User: Which surface of this thermonuclease family protein from an uncultured Ruegeria species does the antibody Fv cover?
Target: MKVPYIYRAHVTEIYDADTITVTVDQGFHGSLEELKIRLFGINAPEVRGPERPEGLISRDWLREQILGKDIIMQTFKAGRGKGKYGRWLANIYRSEGDEISLNDEMINLGLAKAADY
Starting Fv: VH: EVQLQQSGAELVKPGASVKLSCKASGYTSTNDVMHWVKQRPGRGLEWIGRIIPSVEFVKYNLKFKSKATLTVDKPSSTAYMQLSSLTSEDSAVYYCARSDSNNNLVIYYWGQGTTLTVSS VL: QAVVTQESALTTSPGETVTLTCRSSTGAVTERNYANWVQEKPRHLFTGLIGGTSYRIPGVPARFSGSLIGNKAALTITGAQTEDEAIYFCALVIDSNWVFGGGTKLTVL

In silico complex, binder last:
């Protein structure tokens, strides 16, 4: 069983609907600013190539939900240093105490597909 | 408090098309999801589809994909459903239903329903 | 195509606890089916009660709770009241579609 870590974060960029950039409550530390987050358990349509129309829909939705706002992240122990792409894996939530992640919302709204990593 | 006001009853002939409306009033959010549902006596409820107004993204139940067209007019907070090539099987009460802005997997508010009668 | 099944009718008495269930033809109901419960009263008055299995919609009386019991979604009314007499529908997300059950008519005598 993984031990989850819970962070409050500020969303500064959204590249696509499964990749975001955040600043975690540290301010002046570069390693905690501009932290790249891969949304756990989902694949969004690519924002380049043939999937671009669908990718932009999903990205624009996520931007309207959280860009420039504070969110709650649930990250996983030891996920980053072992990943192929070197990004942190997280479930994200709009607020403390929310039961349904934005990850799950996107799957059920058809904005992303479930993924097995 | 949010209210969903649907258009009035329709009596139409087979083969025609009809456009039903659902206007949201009160506090609204562009993050809401609008669902459409069909009710026939003895057949329960059937989900037709939903639209995400902020990005105008529609998902249809495959059964209704060639029957229903979902659109929105964001300035008026009004959702529309057009039903085409009407038959007697389309006679039903149609509801719009809306999710909460913070829980799009929670169907929260329901309109009063619009009765559609397809009769020759 | 998926079928969602509910009891057709249940009878209870004021003050009693009653549980309505919701079964999927495709398998066990889980948190990933995001069960919703909706109340229909006369003149097509629909009111959302529960979503995401157990999330009680604001304004819904605390006597309503949602859960998973065995392989089914469940709506429990703890201390039923006469105004709870209604038809109750469940809806499940199955293969990215919402599928409604046939509804349970609850009589409170």
């Amino acid at each position: 069983m993984k031990v989850p870590y819970i962070y409050r974060a500020h969303v500064t960029e959204i590249y696509d609907a499964d990749t975001i950039t955040v600043t975690v409550d540290q301010g002046f530390h570069g390693s905690l600013e501009e932290l790249k987050i891969r949304l756990f358990g989902i694949n969004a349509p690519e924002v380049r190539g043939p999937e671009r129309p669908e990718g932009l829909i999903s990205r624009d939705w996520l931007r309207e939900q959280i860009l420039g706002k504070d969110i709650i992240m649930q990250t996983f122990k030891a996920g980053r240093g072992k990943g192929k792409y070197g990004r942190w894996l997280a479930n994200i939530y709009r607020s403390e105490g929310d039961e349904i992640s934005l990850n799950d919302e996107m799957i059920n709204l058809g904005l992303a597909k479930a993924a097995d990593y | 408090e949010v209210q969903l006001q649907q258009s009035g009853a329709e009596l139409v002939k087979p083969g025609a098309s009809v456009k039903l409306s659902c206007k949201a009033s009160g506090y609204t959010s562009t993050n809401d999801v609008m669902h459409w549902v069909k009710q026939r006596p003895g057949r329960g409820l059937e989900w037709i589809g939903r639209i995400i107004p902020s990005v105008e993204f529609v998902k249809y139940n495959l059964k209704f994909k060639s029957k229903a067209t979902l659109t929105v007019d964001k300035p008026s907070s009004t959702a529309y459903m057009q039903l085409s090539s009407l038959t007697s099987e389309d006679s039903a009460v149609y509801y719009c239903a809306r999710s909460d802005s913070n829980n799009n997997l929670v169907i929260y508010y329901w309109g009063q329903g619009t009765t559609l009668t397809v009769s020759s | 195509q998926a079928v969602v099944t509910q009891e057709s009718a249940l009878t209870t008495s004021p003050g009693e606890t009653v549980t309505l269930t919701c079964r999927s033809s495709t398998g066990a109901v889980t948190e990933r089916n995001y069960a919703n419960w909706v109340q229909e009263k006369p003149r097509h008055l629909f009111t959302g009660l529960i979503g995401g299995t157990s999330y009680r919609i604001p304004g819904v009386p605390a006597r309503f709770s949602g859960s998973l019991i065995g392989n089914k979604a469940a709506l429990t009314i703890t201390g039923a009241q006469t105004e709870d007499e209604a038809i109750y529908f469940c809806a499940l997300v199955i293969d990215s579609n919402w599928v409604f059950g046939g509804g349970t008519k609850l009589t409170v005598l």

Model: It covers helical stretches around W61 and L109, plus neighboring loops. H: and L: mark the antibody's heavy and light chains, each numbered sequentially; unprefixed residues are the target's. All structures and binding effects here are computed, and only experiments could confirm them.

User: What about H:T30I+H:N104M+H:L105V? H:T30 grazes E64, H:N104 hydrogen-bonds through its backbone to E105 and contacts L109, and H:L105 rests against I100, E105 and N108.

Model: The modelled interface deteriorates sharply. No reliable pose emerges, so disruption of CDR-H3's fit is only a guess.

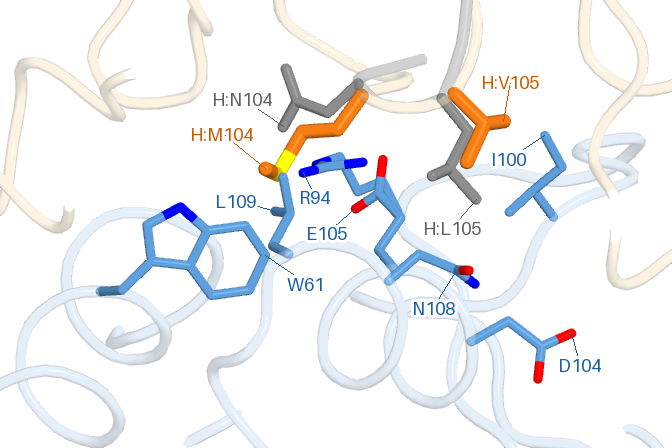
H:N104M and H:L105V near E105 and L109, overlaid on the earlier pose, with old side chains gray, new ones orange and target residues blue. Only one of the repeated predictions is pictured each time, with dashes for its possible hydrogen bonds; the description keeps to bonds found in a majority of the models.

User: And H:S54A+H:F57L+L:V93N? H:S54 brushes W61 and E64, H:F57 lies against I57, G110 and L111, and L:V93 meets N108.

Model: This variant is far inferior by the score. Its placement is uncertain, leaving the cause unresolved.

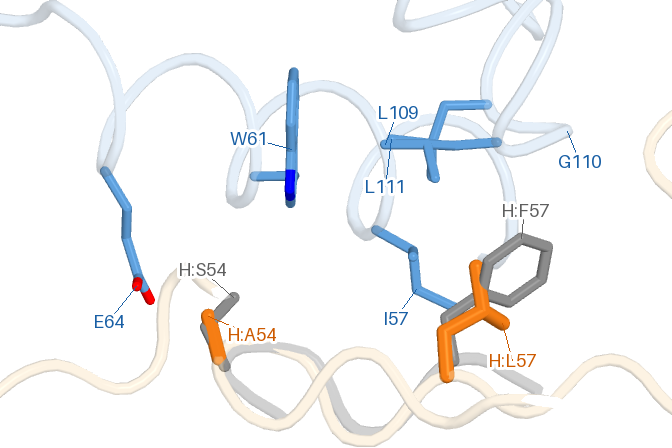
H:F57L and H:S54A beside I57, W61, E64 and L111.

User: How does H:N31S+H:D100S+L:E31V fare? Only H:N31 has a steady contact, hydrogen-bonding to Q65.

Model: It is expected to enhance affinity and becomes the best design so far. H:S31 bonds to E64 instead, while the other two stay unengaged. Shedding two negative charges may also suit this acidic surface.

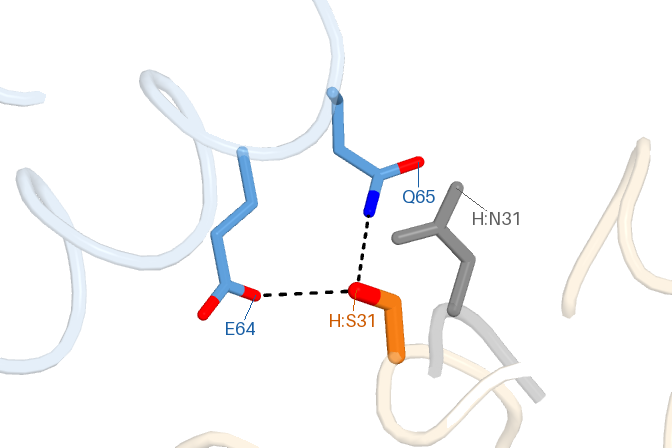
H:N31S beside E64 and Q65.

User: From there, H:S31V+H:N103F+L:G52W? H:S31 has that E64 bond, H:N103 skims R94 and E105, and L:G52 makes no lasting contact.

Model: The modelled interface deteriorates. H:V31 leans on Q65, L:W52 reaches E99 and I100, and H:F103 finds no partner. The added bulk perhaps fails to repay the lost hydrogen bond.

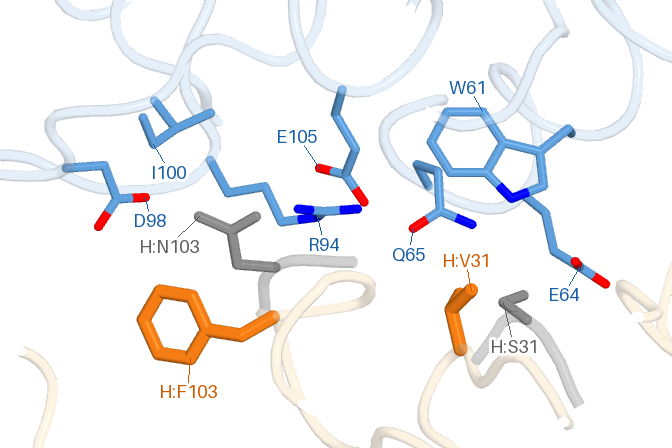
H:S31V and H:N103F with E64, Q65, R94 and E105.

User: What about H:S31H+H:S54H+L:Y34L? Both serines now bond to E64, and L:Y34 sits against I100.

Model: This is expected to reduce affinity greatly. H:H31 bonds to Q65, H:H54 merely presses on E64, and L:L34 still meets I100. Losing both bonds to E64 may be costly.

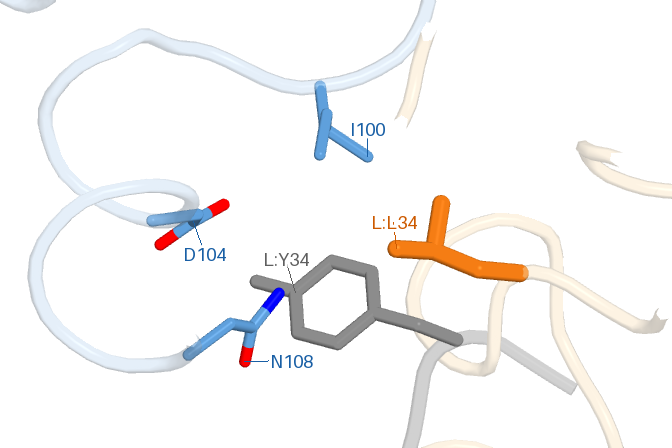
L:Y34L near I100, D104 and N108.

User: And H:S54N+H:N103W+H:L105Y? H:S54 bonds to E64; H:N103 lightly touches R94 and E105, and H:L105 now only skims I100, E105 and N108.

Model: It is inferior by the score. H:N54 keeps the bond, H:W103 is unengaged, and H:Y105 bonds to E105's backbone while contacting N108 and L109. These contacts don't explain the decline.

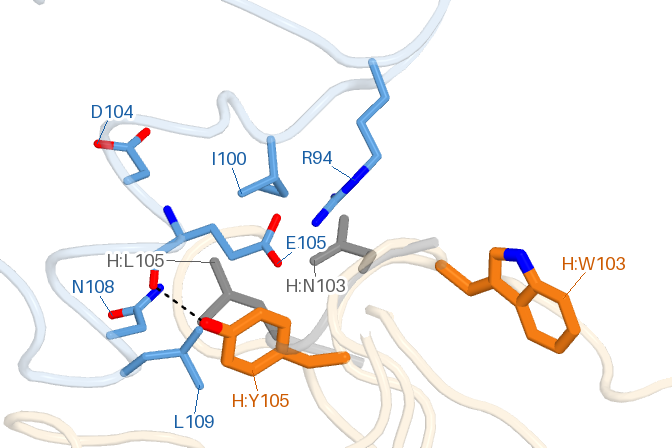
H:L105Y and H:N103W near R94, E105, N108 and L109.

User: What about H:S31P+H:S54L+H:N104P? The serines bond to E64, while H:N104 bonds to E105 through backbone and side chain and touches L109.

Model: The modelled interface deteriorates. H:P31 disengages, H:L54 lies against E64, and H:P104 against E105 and L109. Neither proline nor leucine side chains can hydrogen-bond, and proline lacks a backbone NH, which probably matters beside these glutamates.

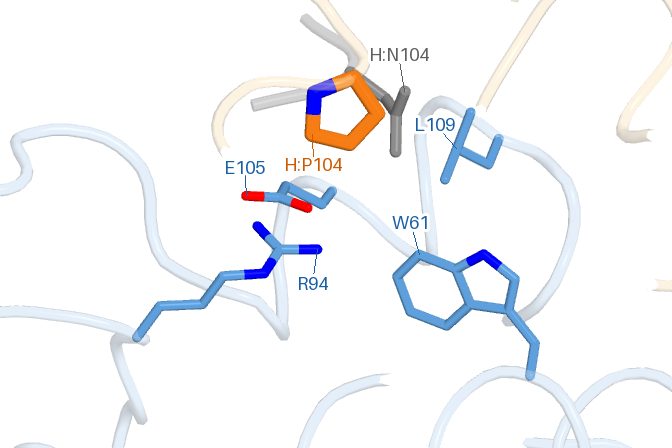
H:N104P beside E105 and L109.

User: And H:I52T+H:F57E+L:S96R? H:I52 contacts W61 and L109, H:F57 covers I57, G110 and L111, and L:S96 bonds to I107's backbone.

Model: A large reduction in affinity is expected. The pose is unresolved, but polar and charged groups plausibly suit that hydrophobic patch poorly.

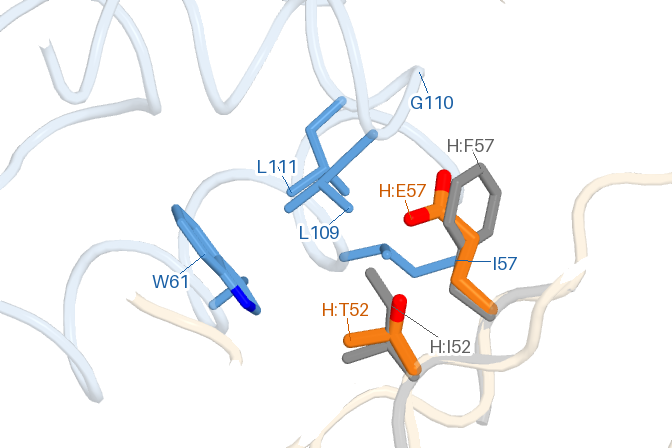
H:F57E and H:I52T near I57, W61, L109 and L111, overlaid on the earlier pose.

User: How about H:D32S+H:R50T+H:N102S? H:D32 has no stable partner, H:R50 lies against L109 and bonds to its backbone, and H:N102 grazes R94.

Model: The modelled interface improves, making this the best design so far. H:S32 and H:T50 are unengaged, while H:S102's backbone bonds to R94. H:K59 gains a bond to N108's backbone, and L:S96 loses its bond to I107. Removing the bulky arginine may let the loops resettle.

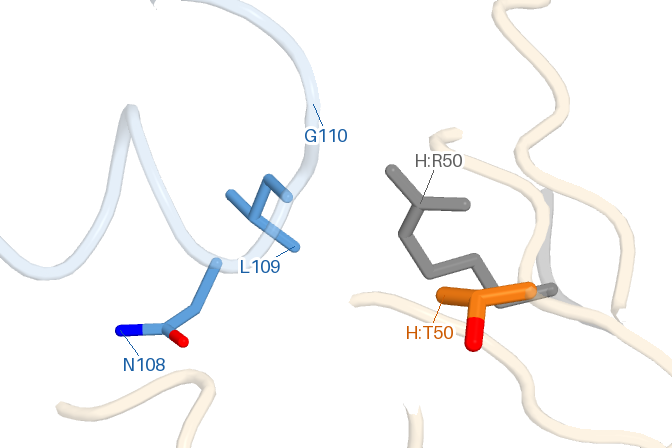
H:R50T near N108, L109 and G110.

User: Building on that, H:T30P+H:F57G+H:N103Q? H:T30 bonds to E64, H:F57 covers I57, G110 and L111, and H:N103 brushes I100 and E105.

Model: It is about level by the score, so the swaps are not kept. H:P30 disengages, H:G57 scarcely reaches I57, and H:Q103 meets D98. Contacts elsewhere with I100, N108 and L109 also vanish. Why this costs so little is unclear, but the phenylalanine appears dispensable here.

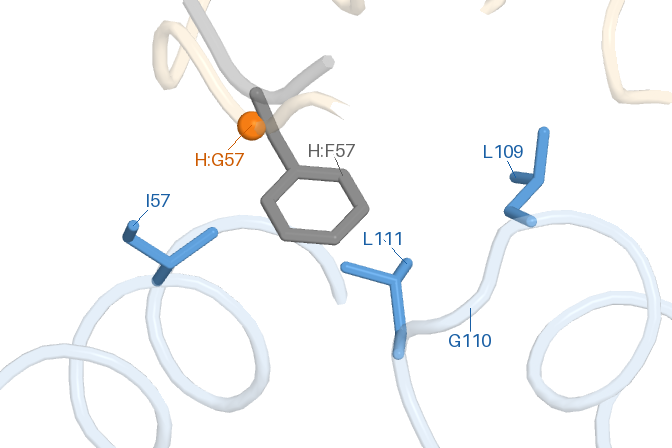
H:F57G beside I57, G110 and L111.

User: And H:S31L+H:L105I+L:S96N? H:S31 skims W61, E64 and Q65, H:L105 rests on I100, E105 and N108, and L:S96 grazes I107 and N108.

Model: Expected affinity is essentially unchanged, and the best design so far stands. H:L31 contacts E64 and Q65, H:I105 retains I100 and E105, and L:N96 stays peripheral. Isoleucine's similar size and hydrophobicity probably let it substitute for leucine.

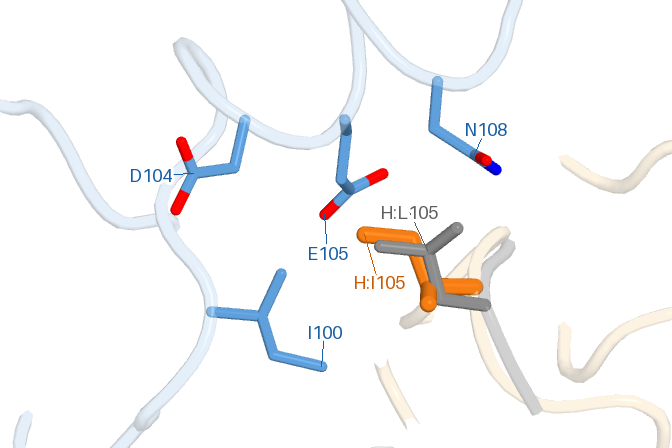
H:L105I near I100, E105 and N108.

User: What about H:I52L+H:N103G+L:Y34K? H:I52 contacts W61, L109 and L111, H:N103 brushes I100 and E105, and L:Y34 meets I100 and bonds to D104.

Model: The modelled interface deteriorates severely. Without a dependable pose, no swap can be singled out, though isoleucine's branching may matter in this patch.

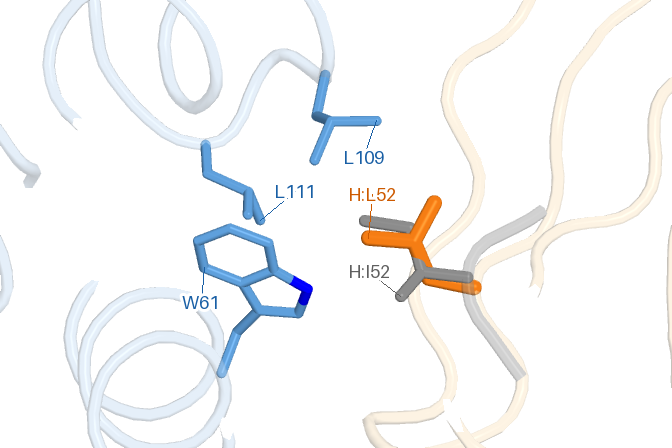
H:I52L beside W61, L109 and L111.

User: And H:S31K+H:V33I+H:I52V? H:S31 skims W61, E64 and Q65, H:V33 grazes L109, and H:I52 has those same hydrophobic partners.

Model: This is expected to reduce affinity. H:K31 meets E64 but approaches the similarly charged K69, H:I33 still only grazes L109, and H:V52 hardly reaches W61. H:K59's bond also disappears. Repulsion and an underfilled patch could both contribute.

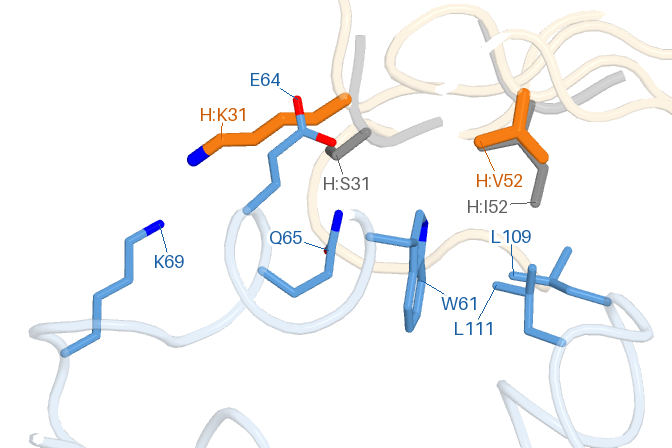
H:I52V and H:S31K with W61, E64, K69 and L109.

User: How about H:S31N+L:Y34N+L:G52S? H:S31 has those light contacts, L:Y34 meets I100 and bonds to D104, and L:G52 is unengaged.

Model: It is superior by the score and becomes the best design so far. The new residues only brush the target: H:N31 at Q65, L:N34 at I100 and N108, L:S52 at I100. However, L:R32 now forms a salt bridge with D104, and L:S96 regains its I107 bond, while H:K59's bond goes. The gain may come from this rearrangement.

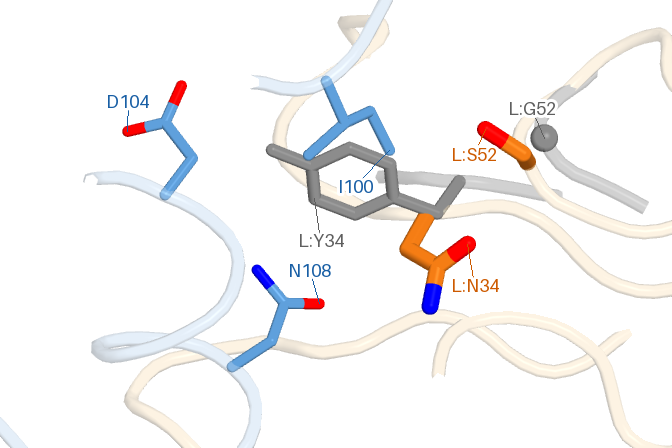
L:Y34N and L:G52S near I100, D104 and N108.

User: From that design, H:T50R+H:E56D+L:S96A? Only L:S96 has a steady contact, its bond to I107's backbone.

Model: The modelled interface deteriorates. H:R50 bonds to the backbones of N108 and L109, H:D56 stays unengaged, and L:A96 lacks the hydroxyl for its bond. H:I52 loses W61 and L111, suggesting that arginine disturbs the hydrophobic fit.

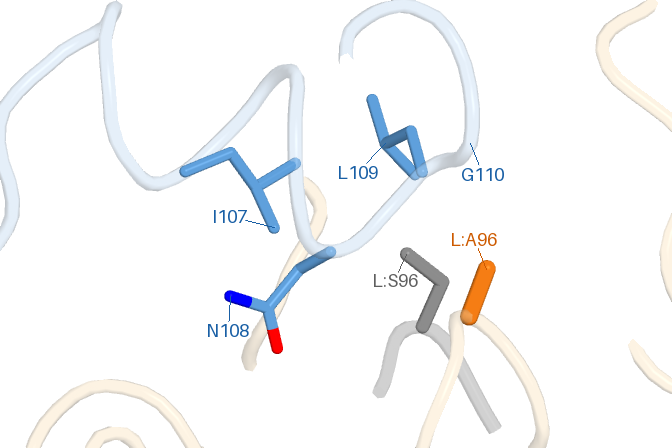
L:S96A near I107, N108 and G110.

User: And H:S54E+H:L105E+L:S54T? H:S54 bonds to E64, H:L105 rests on I100, E105 and N108, and L:S54 brushes E99.

Model: This is expected to reduce affinity drastically. H:E54 sits beside E64 and H:E105 beside E105, so charge repulsion is the likely cause. L:T54 still just brushes E99.

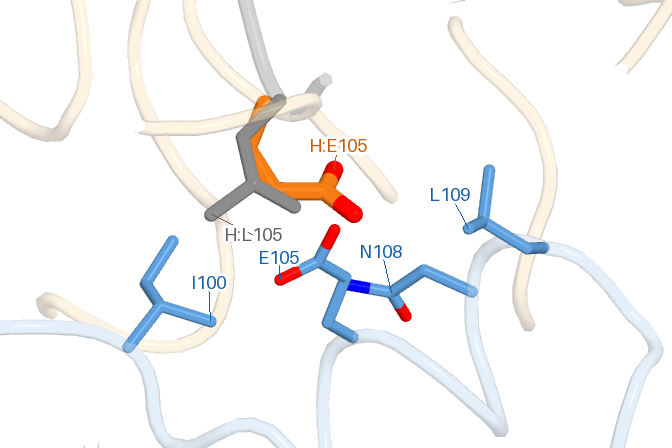
H:L105E near I100, E105 and N108.

User: Which design is best overall?

Model: The one carrying H:D32S+H:R50T+H:D100S+H:N102S+L:E31V+L:Y34N+L:G52S, with H:N31 restored. It is far superior to the start by the score, and its predicted interface is confident.
Final Fv: VH: EVQLQQSGAELVKPGASVKLSCKASGYTSTNSVMHWVKQRPGRGLEWIGTIIPSVEFVKYNLKFKSKATLTVDKPSSTAYMQLSSLTSEDSAVYYCARSSSSNNLVIYYWGQGTTLTVSS VL: QAVVTQESALTTSPGETVTLTCRSSTGAVTVRNNANWVQEKPRHLFTGLIGSTSYRIPGVPARFSGSLIGNKAALTITGAQTEDEAIYFCALVIDSNWVFGGGTKLTVL

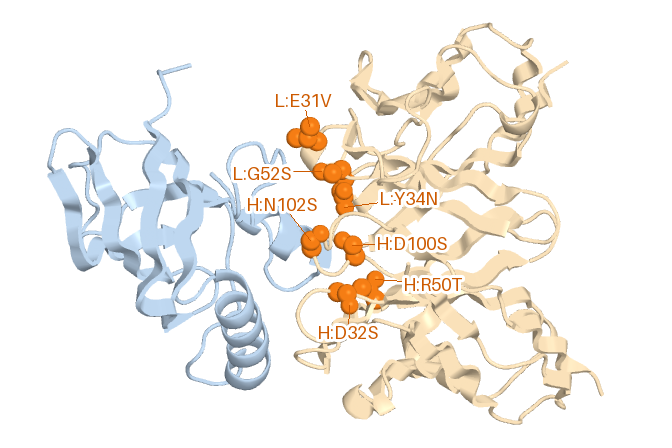
The final complex, with the target pale blue, the binder pale orange and side chains that differ from the start as orange spheres.

User: What does this target want from a binder?

Model: Swaps always come in groups, so individual roles are inferences. The predictions favor hydrophobic side chains over I57, W61, L109 and L111, especially H:I52, alongside H:V55 and the apparently less essential H:F57. They favor leucine or isoleucine at H:105 against I100 and E105, with L:V93 against N108.

Around these, they favor small hydrogen-bond donors: H:S54 for E64, H:N104 for E105 and L:S96 for I107's backbone, plus the positive L:R32 for D104. They disfavor acids facing E64 or E105, lysine near K69, reshaping H:I52, and a bulky arginine at H:50.